# Shaping a nanobody against a snail lipoxygenase homology domain

A tyrosine with its backbone open to hydrogen bonding marked this site on lipoxygenase homology domain-containing protein 1-like, from Physella acuta. Every structure and binding verdict here came from computation, not experiment.

Target sequence: MSITSFFGLLCALLLFQSGFAELMDYKIRVRTGTVKSAGTDASIFIIMHGNRGSTDRIPLRDPDGRRFERGSLDYFTGTTEFIGQLKSITIGHNNGGWQAGWFLEDVRIGLYQHNTFHQFAYYEYQINWNNWIAGDELDGTIVKTIPARYYVE

Starting nanobody: QVQLQESGGGLVQPGGSLRLSCAASGRIFSNSNMSWFRQAPGKEREFVATAAGNGVNTFYADSVQGRFTVSRDNAKNTVYLQMNSLKPEDTAVYYCAIQRVLEPFNRYYYWGQGTQVTVSS

Modelled complex:
Amino acid sequence: MSITSFFGLLCALLLFQSGFAELMDYKIRVRTGTVKSAGTDASIFIIMHGNRGSTDRIPLRDPDGRRFERGSLDYFTGTTEFIGQLKSITIGHNNGGWQAGWFLEDVRIGLYQHNTFHQFAYYEYQINWNNWIAGDELDGTIVKTIPARYYVE
Amino acid sequence: QVQLQESGGGLVQPGGSLRLSCAASGRIFSNSNMSWFRQAPGKEREFVATAAGNGVNTFYADSVQGRFTVSRDNAKNTVYLQMNSLKPEDTAVYYCAIQRVLEPFNRYYYWGQGTQVTVSS
């Protein structure tokens, strides 16, 4: 066994395991239902919960005022720490209190795990809700935590 | 085109073990996951386990976590599923699959023919 072969294997294992910063690129698709009334000026956020950790609160920004309308399909992208296998999400909005909620149909999430050299794995998840994100909240935030399923088809 | 051949299925008693293998012919893309799915009669095909990113990560359905182990031999383009502590509810046709990703939310699988696993007392 050559020293070069052993050292090369060890370096590859260390780089592979450490991956520099273990990151993931995300693409999030949010489907607002077709029922009457959805909050359109609410500040929407998501937290992704994986088996290796959770993201910070990720704002789903609406700079045009055209997102989260009745029947809309909205897309969001970014990069964050890799959280392993997605298990659930927390989604919510800051138009709390006694105001009408937001009708969320579903969320689709695609995650690309990568390090600084290349993307090397893609995972896709479905989150079904088909209900209001609504209720009373004194801190001005209404949230729901919903299980994610590995998307098959 | 990628072709997949599963093997190792069979009849086993509850509490028993089986090891499934799936050999792929063709080219494997660097971001391809090699995965196992299963389908019981009258049910939708469901996720079982994946060996992602040339084996860097392994993910499991909650129903098999701790009992099944997925592994991958990239030199042979082969994925394995070690199934321990088998239960009658594990009875299904098990399919090997390789993911091809064109872009986020635009992906598909190459599927194997399936191998029957039957767990009965």

Numbering is sequential along each chain, not by antibody convention. That tyrosine, target Tyr122, made backbone hydrogen bonds with binder Asn33 in the CDR1 loop and Gln99 and Phe105 in CDR3. Each mutant was built on, and compared with, the best design so far, called the incumbent.

## 1. Thr50Leu/Glu103Lys/Pro104Trp

These substitutions left the nanobody a stronger predicted binder, and the mutant became the incumbent. In CDR2, Thr50 had only grazed target Tyr150, whereas Leu50 rested against Tyr123 and Tyr150. In CDR3, Trp104 kept proline's contacts with target Lys27 and Tyr112 and added Asp25, Tyr26, Gly110 and Tyr122. Binder Lys103 found no steady partner. The larger nonpolar side chains probably covered more surface, though none was tested alone.

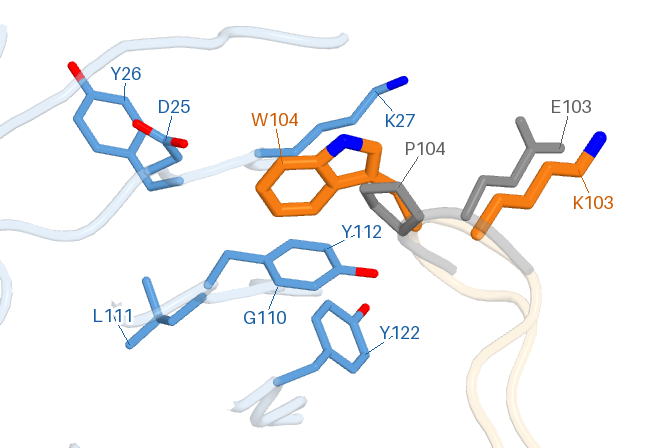
Pro104Trp/Glu103Lys near target Lys27, Tyr112 and Tyr122, with old side chains gray, new ones orange and target residues blue. Only one of the repeated predictions is pictured each time, with dashes for its possible hydrogen bonds; only those that persist from model to model count as bonds in the text.

## 2. Asn31Tyr/Phe59Lys/Gln99Ile

This combination greatly weakened predicted binding and was discarded. The nanobody docked differently. In CDR2, Phe59 had lain against target Gly84, Gln85 and Tyr123, but Lys59 met Val152 and Glu153. Binder residue 31 moved from target Phe120 to Ala121 and Tyr123, while Ile99 lost glutamine's hydrogen bonds to target Tyr122 and Tyr150.

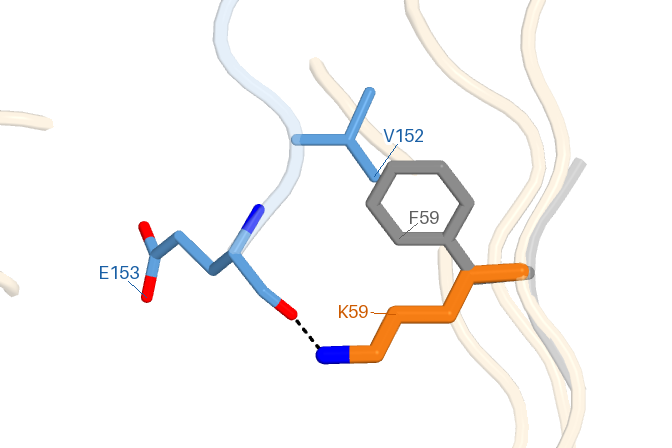
Phe59Lys near target Val152 and Glu153, with the old binder overlaid on the new pose.

## 3. Arg107His/Tyr109Met

Upon these CDR3 substitutions, the complex was predicted to form far less readily, so the incumbent stayed. Binder Arg107 had made a salt bridge with target Glu124, and binder Tyr109 a hydrogen bond with the target's Tyr151 backbone. Losing these may have mattered, but no reliable pose emerged to show it.

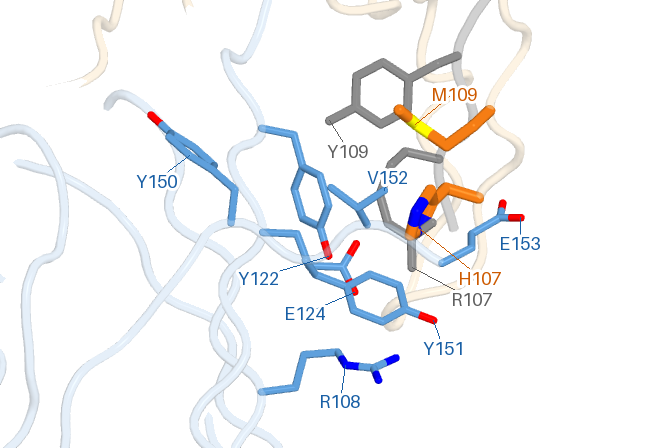
Arg107His/Tyr109Met near target Glu124, Tyr151 and Val152.

## 4. Asn57Gly/Phe59Ser

The binder was altered in CDR2, and its predicted grip loosened sharply, leaving the incumbent in place. The mutant could not be placed confidently. Glycine cannot supply Asn57's side-chain hydrogen bond to target Gln113, and serine was probably too small to cover Phe59's patch.

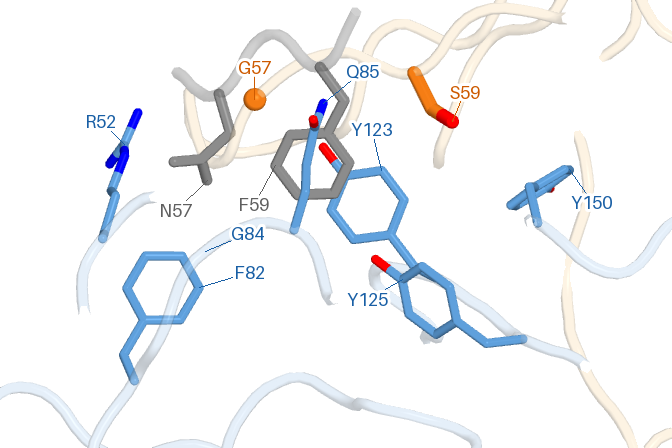
Phe59Ser/Asn57Gly near target Gly84, Gln85 and Tyr123.

## 5. Phe59Val/Phe105Leu

This pair made a much weaker predicted binder and was dropped. Binder Phe105 had nestled among target Lys27, Arg29, Tyr75, Arg108, Ile109 and Glu124. Long charged side chains have hydrocarbon stems that suit a flat ring. Both replacements were hydrophobic, yet no dependable pose remained, suggesting that shape mattered at one or both positions.

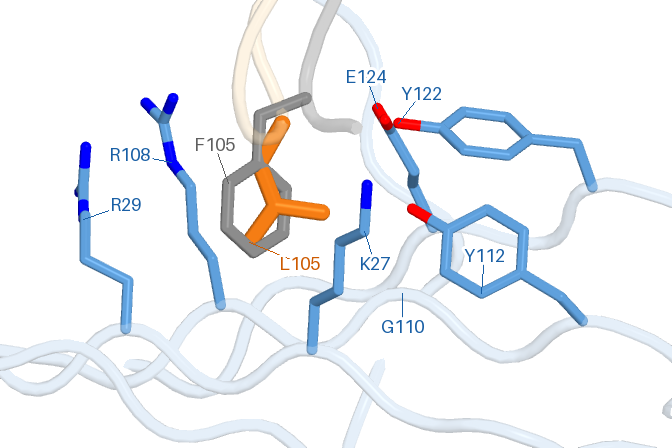
Phe105Leu near target Lys27, Arg29, Arg108 and Glu124.

## 6. Arg107Gln/Tyr109Arg

These substitutions strengthened predicted binding and were carried forward. Binder Arg107 had paired with target Glu124 but sat near the like-charged target Arg108. Neutral Gln107 hydrogen-bonded to Glu124, presumably without that repulsion. Binder Arg109 kept the bond to the target's Tyr151 backbone and exchanged contact with Val152 for a salt bridge to Glu153. Better charge placement plausibly outweighed the loss of binder Gln99's bond to target Tyr150.

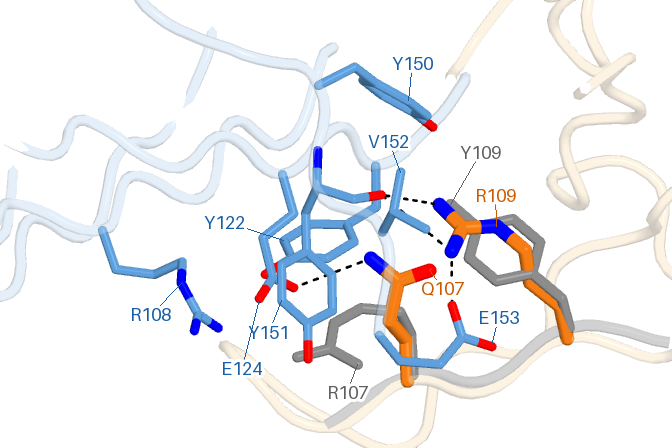
Arg107Gln/Tyr109Arg near target Arg108, Glu124, Tyr151 and Glu153.

## 7. Ser30Leu/Ala52Leu/Gln107Met

With these substitutions, the modelled complex formed far less readily, and mutant 6 remained the incumbent. Met107 touched target Tyr123 and Glu124 but lacked glutamine's hydrogen bond. Binder residue 52 shifted from target Tyr123 to Ala121, and Leu30 merely brushed target Phe120. Binder Asn57 also lost its bond to target Gln113, so nonpolar contact apparently compensated poorly for polar losses.

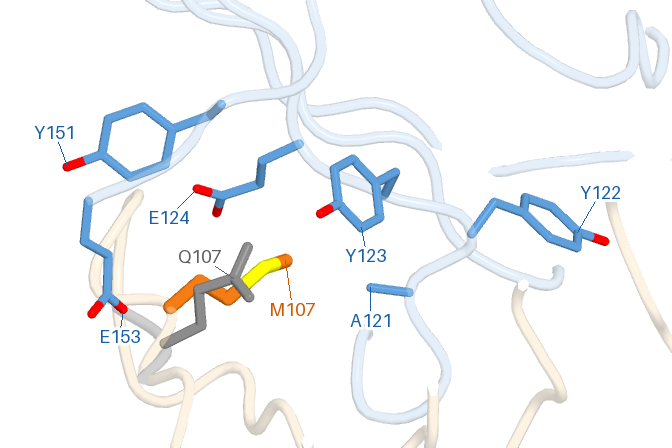
Gln107Met near target Tyr123 and Glu124.

## 8. Asn54Gln/Phe105Arg/Asn106Ser

This alteration greatly loosened the predicted grip and was set aside. Arg105 left phenylalanine's niche and only skimmed target Tyr122, perhaps repelled by the niche's positive charges. In the shifted pose, binder Gln54 met target Gln119 and binder Ser106 met Tyr122, but the hydrogen bonds from binder Asn33 and Gln107 disappeared.

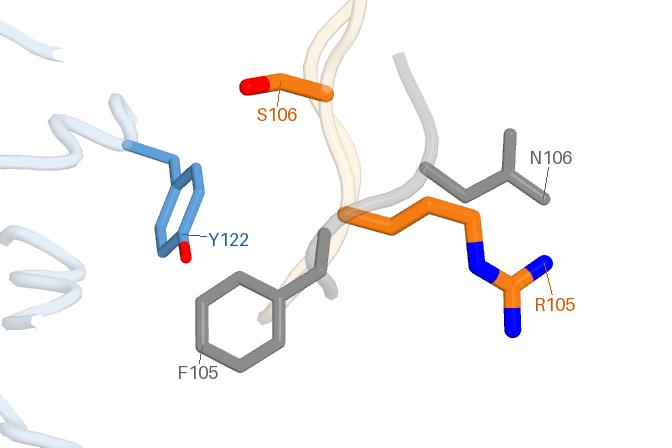
Phe105Arg/Asn106Ser near target Tyr122, with the old binder overlaid on the new pose.

## 9. Asn31Phe/Phe59Tyr

These substitutions left a far weaker predicted binder and were not kept. Binder Asn31 had scarcely reached target Phe120. Tyrosine adds only a hydroxyl to Phe59, which might have crowded the target around Gly84, but with no trustworthy pose, the bulkier Phe31 was equally suspect.

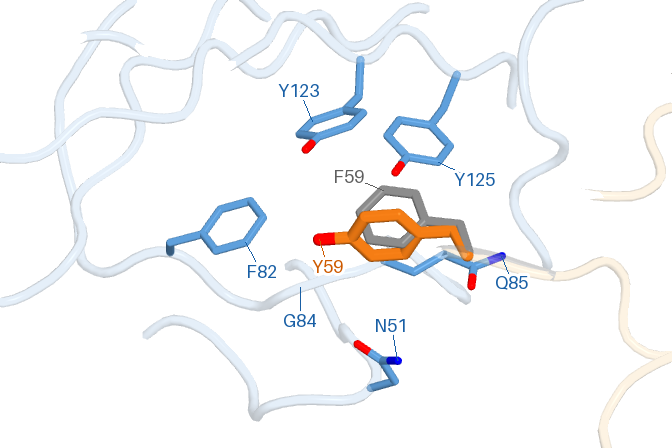
Phe59Tyr overlaid on the incumbent's pose, near target Gly84, Gln85 and Tyr123.

## 10. Gln99Met/Arg109Leu

This pair severely weakened predicted binding, and the incumbent stood. Docking became uncertain, plausibly because neither new side chain could reproduce the hydrogen bonds to the target backbone at Tyr122 and Tyr151, or the salt bridge to Glu153.

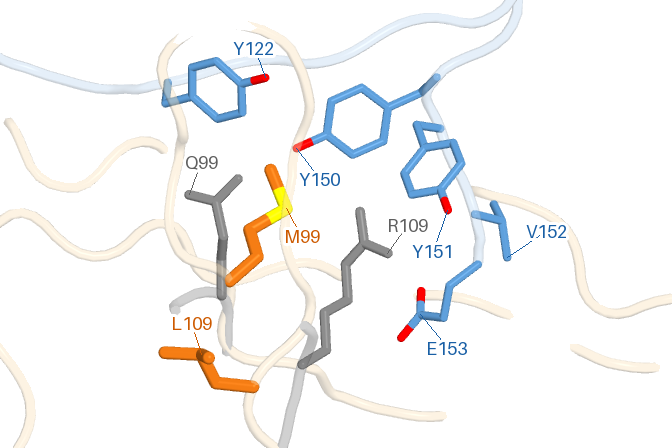
Arg109Leu/Gln99Met overlaid on the incumbent's pose, near target Tyr122, Tyr151 and Glu153.

## 11. Gln99Tyr/Val101Leu/Arg109Leu

Upon these changes, the complex was expected to form much less readily, and they were discarded. No convincing pose emerged. The same polar side chains were removed as in mutant 10, obscuring any effect of enlarging Val101, which had leaned on target Tyr122.

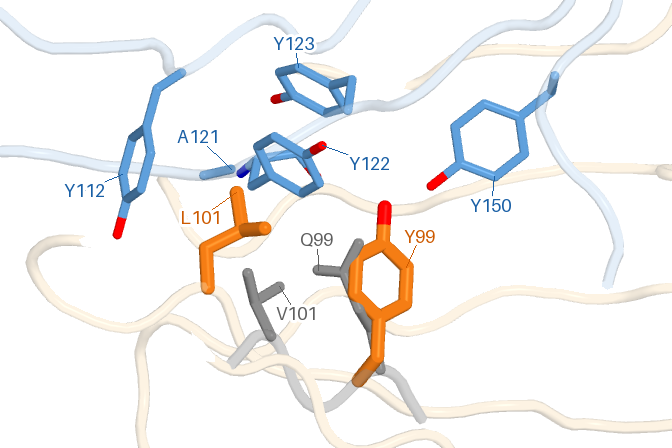
Gln99Tyr/Val101Leu overlaid on the incumbent's pose, near target Tyr112, Tyr122 and Tyr150.

## 12. Asn33Ile/Gln99Phe

Altered this way, the binder had a far looser predicted grip, so the incumbent stayed. Both original amides had hydrogen-bonded to the backbone of target Tyr122. Hydrocarbon side chains cannot do that, which may explain why the mutant found no settled position.

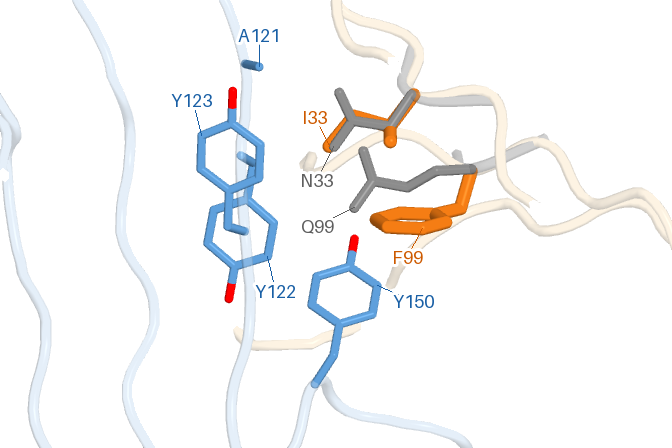
Asn33Ile/Gln99Phe overlaid on the incumbent's pose, near target Tyr122 and Tyr123.

## 13. Ser30Glu/Phe105Trp/Arg109Lys

This trio produced a much weaker predicted binder and was dropped. Trp105 stayed in the niche but lost contact with target Tyr75 and the backbone bond to Tyr122. Binder Gln99 switched its bond from target Tyr122 to Tyr150. Lys109 hardly reached target Tyr151 and Glu153, and binder residue 30 remained unengaged. Preserving aromaticity and charge was apparently insufficient.

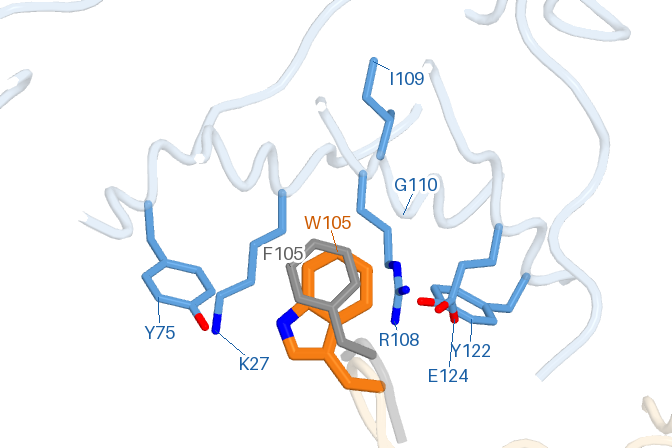
Phe105Trp near target Lys27, Tyr75, Arg108 and Tyr122.

## 14. Ser30Asn/Phe59Glu/Arg109Ile

These substitutions sharply weakened predicted binding and were not retained. Glu59 made only glancing contacts around the ring's former patch, while Ile109 touched target Val152 without arginine's polar links. Binder Tyr60 and Gln99 lost their bonds to target Gln85 and Tyr122, respectively. Binder residue 30 again lacked a steady partner.

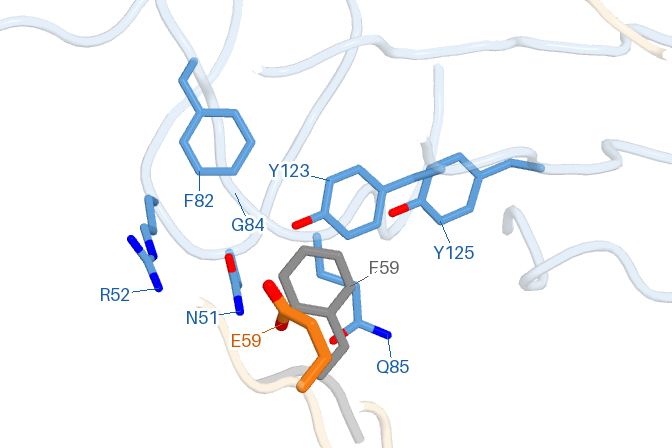
Phe59Glu near target Asn51, Arg52, Gly84 and Gln85.

## 15. Leu50Phe/Asn54Asp/Gln107Tyr

After these substitutions, the computed complex formed far less readily, and the incumbent held. Binder Leu50 had fitted against target Tyr123 and Tyr150, Asn54 against target Phe120, and Gln107 had bonded to target Glu124. Added bulk or charge may have interfered, but the pose was too uncertain to tell.

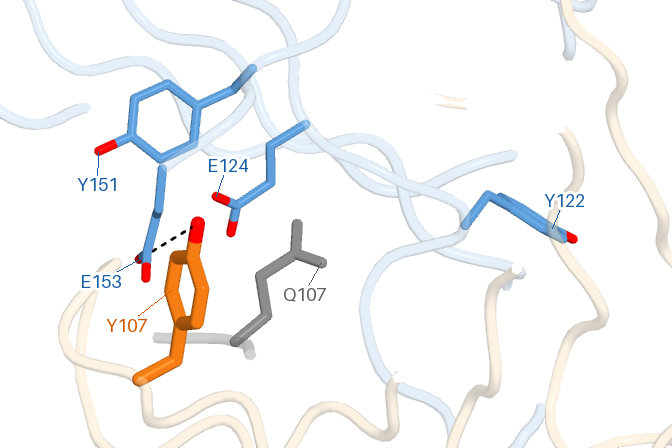
Gln107Tyr near target Glu124 and Tyr151.

## 16. Phe59Trp/Gln99Trp/Trp104Leu

This alteration loosened the predicted grip drastically and was discarded. No reliable pose was found. Leu104 probably could not span the target surface from Asp25 to Tyr122, while the new tryptophans replaced a fitted phenyl ring and a backbone-bonding amide.

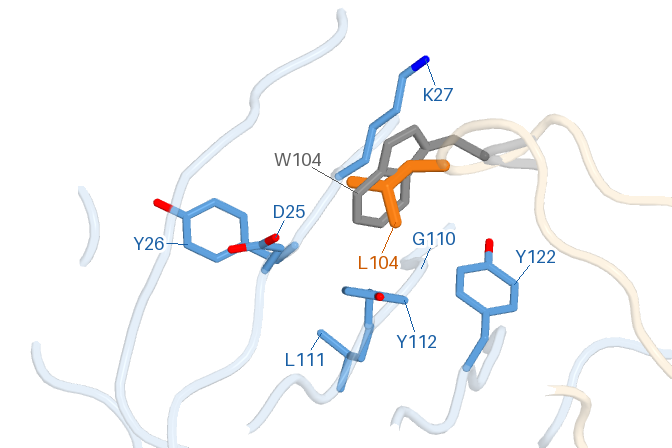
Trp104Leu near target Asp25, Lys27, Tyr112 and Tyr122.

## The final design and its lessons

Mutant 6 was the best predicted binder, carrying Thr50Leu/Glu103Lys/Pro104Trp/Arg107Gln/Tyr109Arg, and its interface was modelled with confidence.

Final sequence: QVQLQESGGGLVQPGGSLRLSCAASGRIFSNSNMSWFRQAPGKEREFVALAAGNGVNTFYADSVQGRFTVSRDNAKNTVYLQMNSLKPEDTAVYYCAIQRVLKWFNQYRYWGQGTQVTVSS

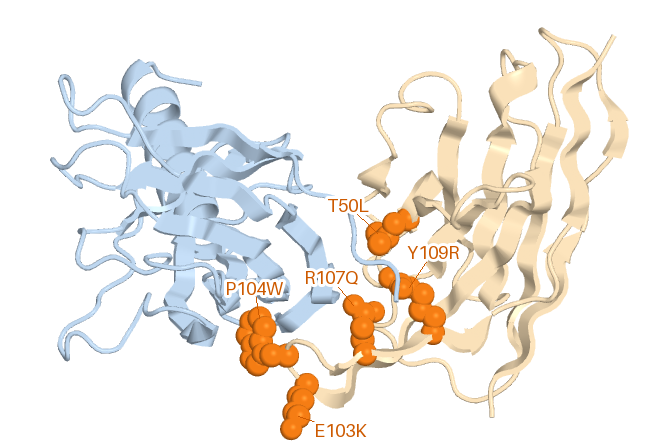
The final complex, with the target pale blue, the binder pale orange and side chains changed from the start as orange spheres.

The predictions favored hydrogen bonds to the target backbone, flanked by well-fitted nonpolar groups. Binder Asn33 and Gln99 supplied amides for target Tyr122. Binder Trp104 and Phe105 covered the surface around target Lys27, while binder Leu50 and Phe59 met target Tyr123. Neutral, polar Gln107 suited target Glu124, and Arg109 reached both target Tyr151 and Glu153. The binder's framework added contacts through Phe37, Phe47, Tyr60, Asp62 and Trp111, which were never varied.

Because substitutions always came in groups, individual preferences remained inferences. The predictions disfavored mutants that replaced the binder's Phe59 or Phe105, even with other aromatics, shrank Trp104, or gave up the hydrogen bonds made at positions 33, 99, 107 and 109.